The target is a DUF4258 domain-containing protein from Polaribacter.

Target sequence: MLIKRIGYYLVGLSIGSVAVYFFWQKKDASFDYGMDARTLKTIRIRKRLFSEEAKIAMEKYNIDTLKISTILYTGDVDFGKGNPRQKPCAEYYVTGKKELENVNLIIKRCDSTATIEKVIVD

Starting nanobody, numbered sequentially along the chain: QVQLVESGGGLAQAGGSLRLSCAASGRISSNYNFAWFRQPPGKEREFVAAGSWSSGSTYYADSVKGRFTISRDNAKNTVYLQMNSLKPEDTAVYYCAAFPDYLTDEDDGEIYWGQGTQVTVSS

Predicted starting complex, target first:
């Protein structure tokens, strides 16, 4: 039973290639995966609060919770801005995409809450 | 938990109209938003339109403003996309999506997607 060098190659190549291919293909049906997506999820699962400054900007620029939620589900985190390692609460700079690319959020993520501290509209 | 099923796709001529439907099965809370996305051939999925279930707020991608209208029927638990003045550039697989503004006990903080429906606009 052992011209199994062909079998070993086929099994190894097949499993590795097929598993990676199918996992990547199935993941393509959603938004970007990675550090941004995981960070945004930690913000989404927390109790959402809005600072008074954020509420004022939201009213002034007509940014409703629909747009905020869209950014939190589809946007990007700019890890070069904010203070992601700040304690006791991290601070993140989150940007919208495309139609919301001019909307930026400064978000303070604490243990049980995520506060939209600023809404910045370019 | 929540399943979304799109329908109403098909072939249209440039300048024509189609209406897509997205029926939600399972329990949908009033804290949800609904959206349409599309994936043109060989391109990434892109935003089309969104609406809030509770407030009725809507917004649209610039490329579809004035041509597409998102709407909902609360009694049927269904979201619609009325697509008018269709262009060949609107050719894509259209996906319905749902995501909450805040979590309840049954929410997991994930966005939910339908299976997609093909829209093809010929010139």
């Amino acid at each position: 039973m052992l011209i199994k060098r062909i079998g070993y190659y086929l099994v190894g190549l097949s499993i590795g290639s097929v598993a990676v291919y199918f996992f990547w293909q199935k993941k393509d049906a959603s938004f970007d995966y990675g550090m941004d997506a995981r960070t945004l999820k930690t913000i989404r699962i927390r109790k959402r609060l809005f600072s008074e400054e954020a509420k004022i900007a939201m009213e002034k620029y007509n940014i409703d919770t629909l747009k905020i939620s869209t950014i939190l589900y589809t946007g990007d985190v700019d890890f070069g801005k904010g203070n992601p390692r700040q304690k006791p609460c991290a601070e993140y700079y989150v940007t919208g995409k495309k139609e919301l690319e001019n909307v930026n959020l400064i978000i303070k993520r604490c243990d049980s809450t995520a506060t939209i501290e600023k809404v910045i509209v370019d | 938990q929540v399943q979304l099923v799109e329908s109403g796709g098909g072939l249209a001529q440039a300048g024509g109209s189609l209406r897509l439907s997205c029926a939600a099965s399972g329990r949908i809370s009033s804290n949800y938003n609904f959206a349409w996305f599309r994936q043109p051939p060989g391109k990434e999925r892109e935003f089309v339109a969104a609406g809030s279930w509770s407030s009725g707020s809507t917004y649209y991608a610039d490329s579809v403003k004035g041509r597409f209208t998102i709407s909902r029927d609360n009694a049927k638990n269904t979201v619609y996309l009325q697509m008018n003045s269709l262009k060949p550039e609107d050719t894509a697989v259209y996906y319905c999506a749902a995501f909450p503004d805040y979590l309840t006990d049954e929410d997991d903080g994930e966005i939910y997607w339908g299976q997609g429906t093909q829209v093809t606009v010929s010139s």

All structures and binding effects described here are computed predictions, not measurements.

## Variant 1

Q: What does S57→N do in the binder's CDR2 loop?

A: Computed binding goes up, and this variant becomes the working design. Both serine and asparagine hydrogen-bond to D64 in a target loop. The longer amide may reach that carboxylate more comfortably, but the contacts alone do not explain the gain.

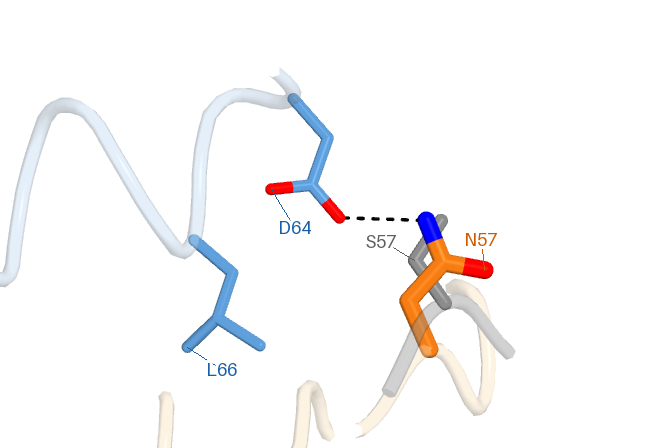
S57→N near target D64 and L66, with the old side chain in gray, the new one in orange and target residues in blue. In every panel, a dashed line is a polar contact in that particular model; the text counts only contacts that most of the models share.

## Variant 2

Q: How do N33→A in CDR1, Y59→F in CDR2 and D101→E in CDR3 fare together?

A: The variant is inferior by the score and is dropped. Binder A33 hardly reaches target L66, and F59 lacks the hydroxyl that bonded to target T70. Binder E101 gains contact with L66 but now bonds to target S69 through its backbone instead of its side chain. New backbone bonds from binder P100 and G109 apparently do not compensate, and no single edit can be blamed.

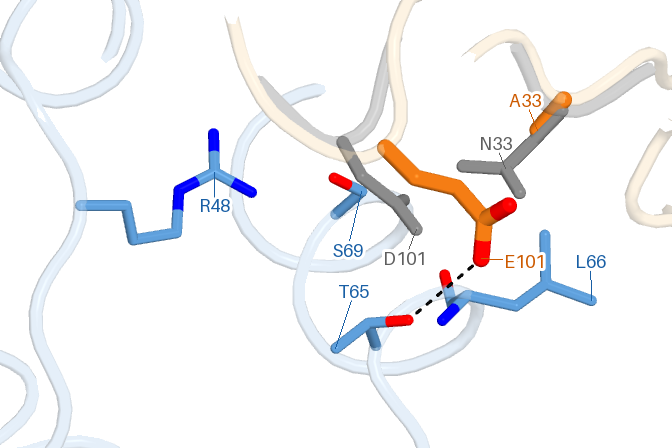
D101→E and N33→A with target R48, T65, L66 and S69.

## Variant 3

Q: What happens with N57→K in CDR2 plus P100→M and L103→W in CDR3?

A: Computed binding goes down sharply, so the edits are discarded. In the working design, these positions meet target D64, Y73 and I45, respectively. The variant cannot be placed reliably on the target, so its contacts are unknown. Added bulk or the loss of proline's rigidity could be responsible.

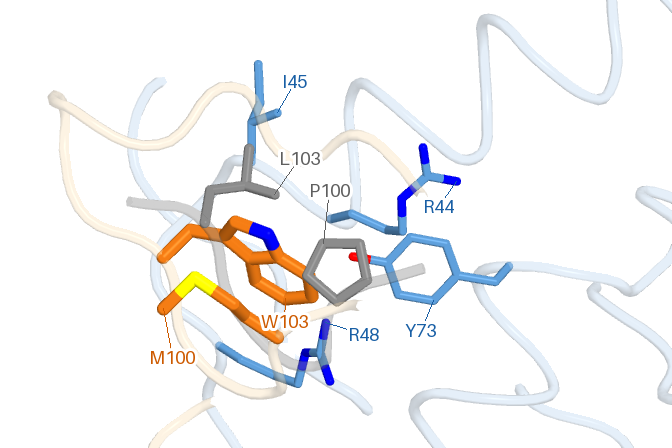
L103→W and P100→M with target R44, I45, R48 and Y73.

## Variant 4

Q: What is the effect of G109→N alone in CDR3?

A: It is predicted to be strongly deleterious and is not kept. The backbone of binder G109 hydrogen-bonds to R44 on a target helix, whereas the asparagine variant has no dependable binding geometry. Glycine's small size or backbone freedom may be what lets the loop settle here.

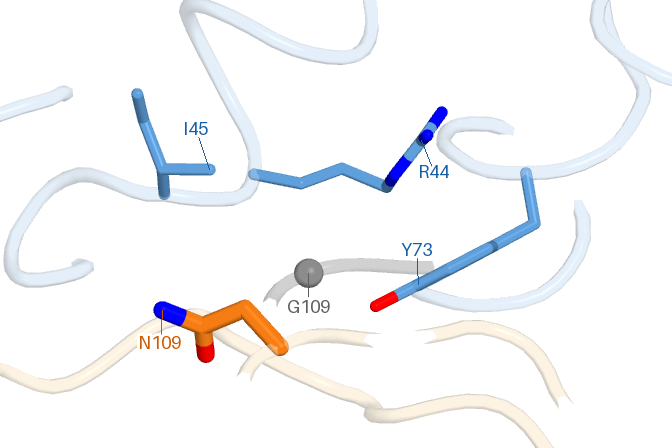
G109→N with target R44, I45 and Y73.

## Variant 5

Q: What comes of F99→Y, L103→P and E110→D, all in CDR3?

A: This variant is superior by the score and becomes the working design. Binder Y99 keeps the ring's packing against target S69, T70 and Y73 and adds a hydrogen bond to T70. Binder P103 touches target R48 as well as I45 and may stiffen the loop, while D110 preserves the salt bridge to target K41.

Elsewhere, binder N33 gains a hydrogen bond to target S69, and D101 gains one to the backbone of target L66. Binder Y59 loses its bond to T70. The credit belongs to the edits as a set.

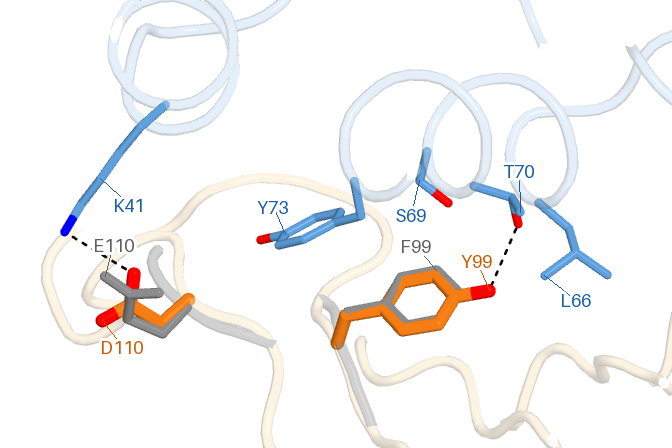
F99→Y and E110→D with target K41, S69, T70 and Y73.

## Variant 6

Q: How does the binder respond to Y99→R, G109→T and I111→M in CDR3?

A: Computed binding falls steeply, and the working design stands. No trustworthy complex emerges to show new contacts. The edits replace two side chains that rest on target Y73, along with the glycine that bonds to target R44. Variant 4 suggests that losing the glycine could be enough, though the other edits may contribute.

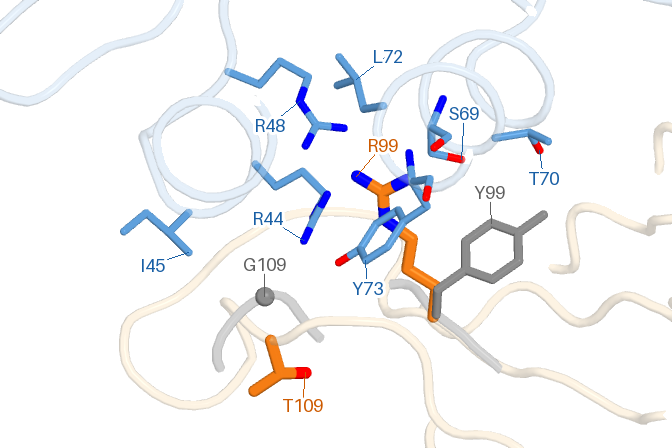
Y99→R and G109→T with target R44, S69, T70 and Y73.

## Variant 7

Q: What about Y59→H in CDR2 with P103→S in CDR3?

A: The pair is predicted to be deleterious and is set aside. The smaller binder H59 still lies against target K67 and L100 but loses L66. Binder S103 adds a hydrogen bond to the backbone of target I45 while giving up contact with R48. Reduced packing or a looser loop may outweigh the new bond.

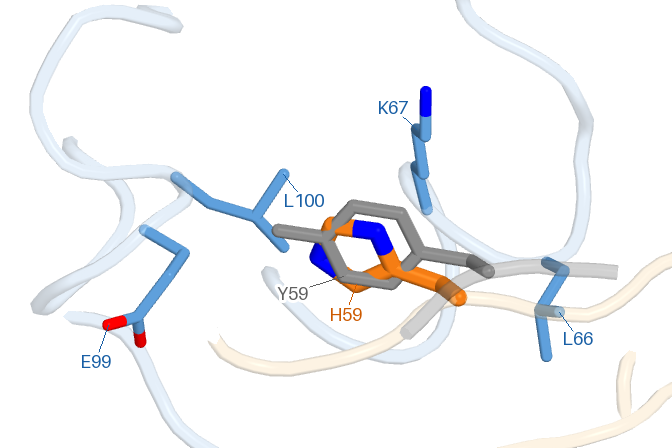
Y59→H with target L66, K67, E99 and L100.

## Variant 8

Q: What follows from Y102→Q and Y112→A in CDR3?

A: Computed binding goes up, and both edits join the working design. Binder Y102 only grazes target R48, whereas Q102 hydrogen-bonds to the backbone of target R46 and R48 and rests against K47. A flexible amide plausibly suits this stretch, where a loop runs into a strand. Binder position 112 makes no lasting contact before or after, but an indirect contribution cannot be excluded.

Nearby, binder D110 gains a salt bridge to target R44, P103 settles against that arginine, and P100 trades packing on target Y73 for a backbone hydrogen bond. The bonds that binder N33 and D101 gained in variant 5 disappear.

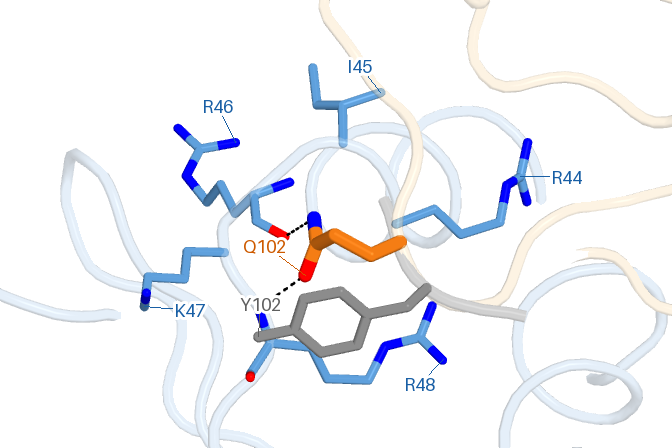
Y102→Q with target R46, K47 and R48.

## Variant 9

Q: How does G109→V in CDR3 compare with the working design?

A: It is inferior by the score, so glycine stays. The backbone bond from binder position 109 switches from target R44 to Y73. Binder P100 loses its bond to Y73, Q102 its bond to target R46, and P103 its packing on R44. A side chain here seems to disturb the fit of much of CDR3.

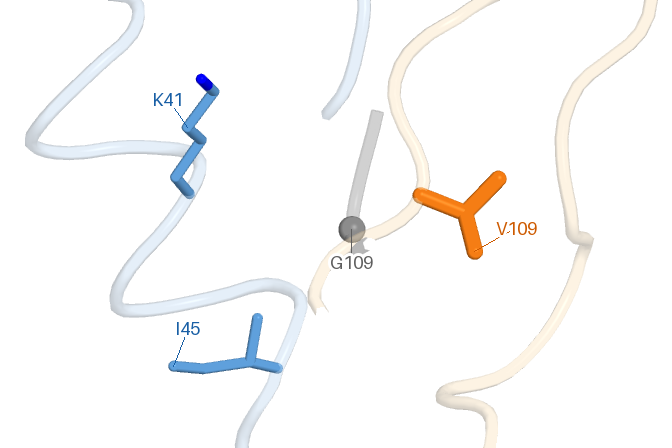
G109→V with target K41 and I45.

## Variant 10

Q: What if Y99→F, Q102→Y and D110→E restore three starting residues in CDR3?

A: Computed binding goes down, and the reversions are not kept. Binder F99 packs as before but cannot hydrogen-bond to target T70, and Y102 gives up the hold on target R46, K47 and R48. Binder E110 pairs with target K41 but not R44. These lost polar contacts probably matter, though this variant cannot separate them.

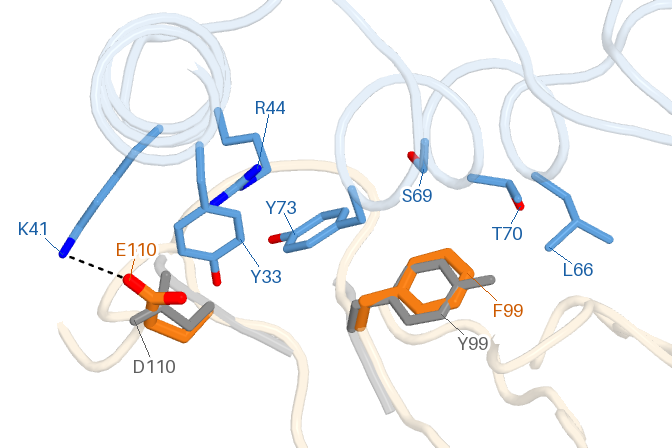
Y99→F and D110→E with target K41, R44, T70 and Y73.

## Variant 11

Q: What do P103→K and I111→W do in CDR3?

A: Together they are predicted to be highly deleterious, and neither is adopted. Binder position 103 shifts from target R44 to I45. Binder W111 still meets target Y73, but Y99 loses its contacts with target T70 and S52 leaves target L66. New framework contacts with target T70 and E99 suggest that the binder shifts, perhaps to accommodate the bulky indole.

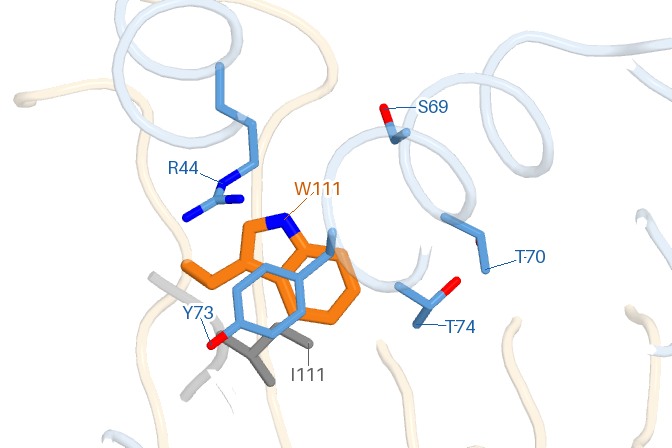
I111→W with target R44, T70, Y73 and T74.

## Variant 12

Q: Where do D101→N and G109→R in CDR3 lead?

A: The variant is far inferior by the score and is discarded. The binder sits differently on the target, with R109 lying along target I45 through R48. Binder N101 keeps only backbone-mediated bonds to target T65, losing aspartate's links to S69 and R48. Arginine's new contacts apparently do not make up for the original arrangement, which either edit could have upset.

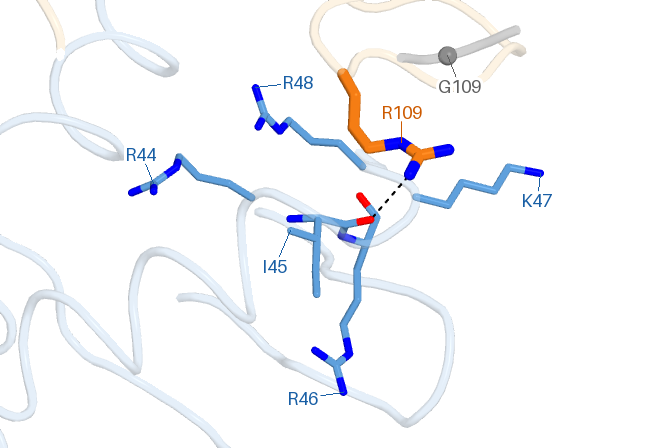
G109→R with target R44, I45, R46, K47 and R48.

## Variant 13

Q: How do N57→Y and Y59→Q in CDR2 combine with Y99→V in CDR3?

A: Computed binding drops greatly, leaving the working design unchanged. The variant's placement is too uncertain to read contacts from. It replaces the amide that bonds to target D64 and removes two rings that cover the target helix from L66 to Y73. Losing that aromatic surface is a plausible cause.

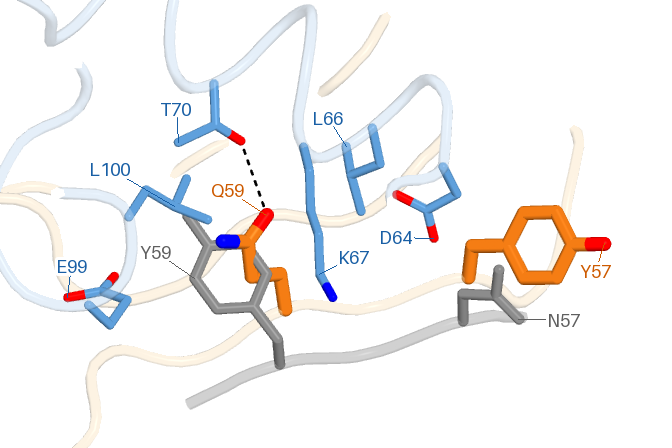
Y59→Q and N57→Y with target D64, L66, K67, T70 and L100.

## Variant 14

Q: What results from Y99→D and Q102→Y in CDR3?

A: The pair is predicted to be severely deleterious and is dropped. No convincing bound arrangement is found. Variant 10 also carries Y102 but suffers less with phenylalanine at 99. This hints that a short, charged side chain is a poor substitute for a ring against target S69, T70 and Y73.

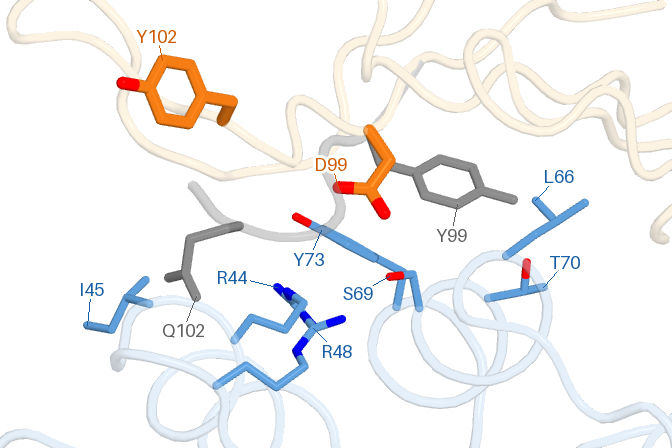
Y99→D and Q102→Y with target R48, S69, T70 and Y73.

## Variant 15

Q: What does D110→E in CDR3 do on its own?

A: It is predicted to be about neutral, and the working design keeps aspartate. Either acid forms salt bridges with target K41 and R44, so side-chain length seems to matter little. This points toward positions 99 and 102 as the source of the decline in variant 10.

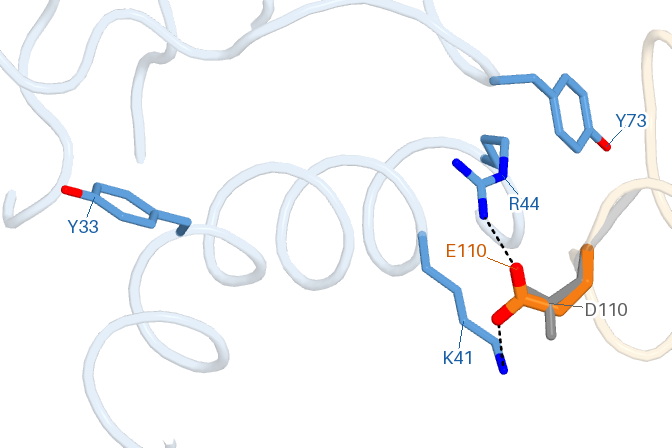
D110→E with target Y33, K41, R44 and Y73.

## What the predictions favor

The best design overall is variant 8, whose computed binding is far above the start and whose interface is confidently predicted. It carries S57→N, F99→Y, Y102→Q, L103→P, E110→D and Y112→A.

Final sequence: QVQLVESGGGLAQAGGSLRLSCAASGRISSNYNFAWFRQPPGKEREFVAAGSWSSGNTYYADSVKGRFTISRDNAKNTVYLQMNSLKPEDTAVYYCAAYPDQPTDEDDGDIAWGQGTQVTVSS

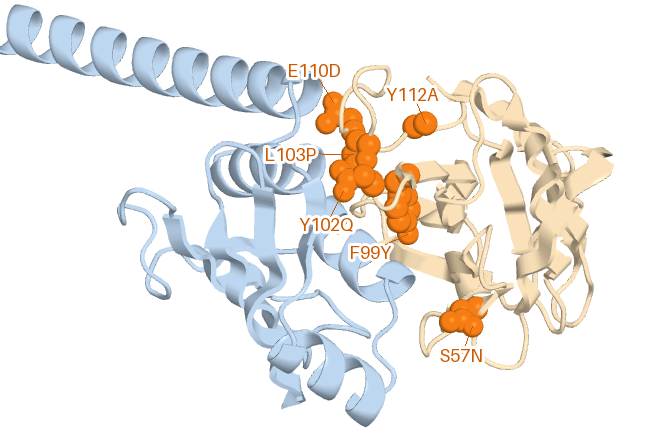
The whole final complex, with the target in pale blue, the binder in pale orange and side chains that differ from the start as orange spheres.

Along the target helix from T65 to T74, the predictions favor aromatic packing edged with hydrogen bonds. Binder Y59 and Y99 supply the rings, I111 rests on target Y73, and D101 bonds to target T65 and S69. Beside target D64, asparagine is preferred to serine at binder position 57, the only gain traced to a single edit.

Along target K41 to R48, they favor a closely fitted CDR3. That means glycine at 109, either acid at 110 to pair with target K41 and R44, and glutamine at 102 to bond with the target backbone. Proline at 103 fits too, though support for it and for Q102 comes from combined edits.

The clearest thing to avoid is replacing binder G109, since every variant that does so lowers computed binding. Combinations that remove the ring at 99, replace Y59 or D101, or put tryptophan at 103 or 111 are also disfavored.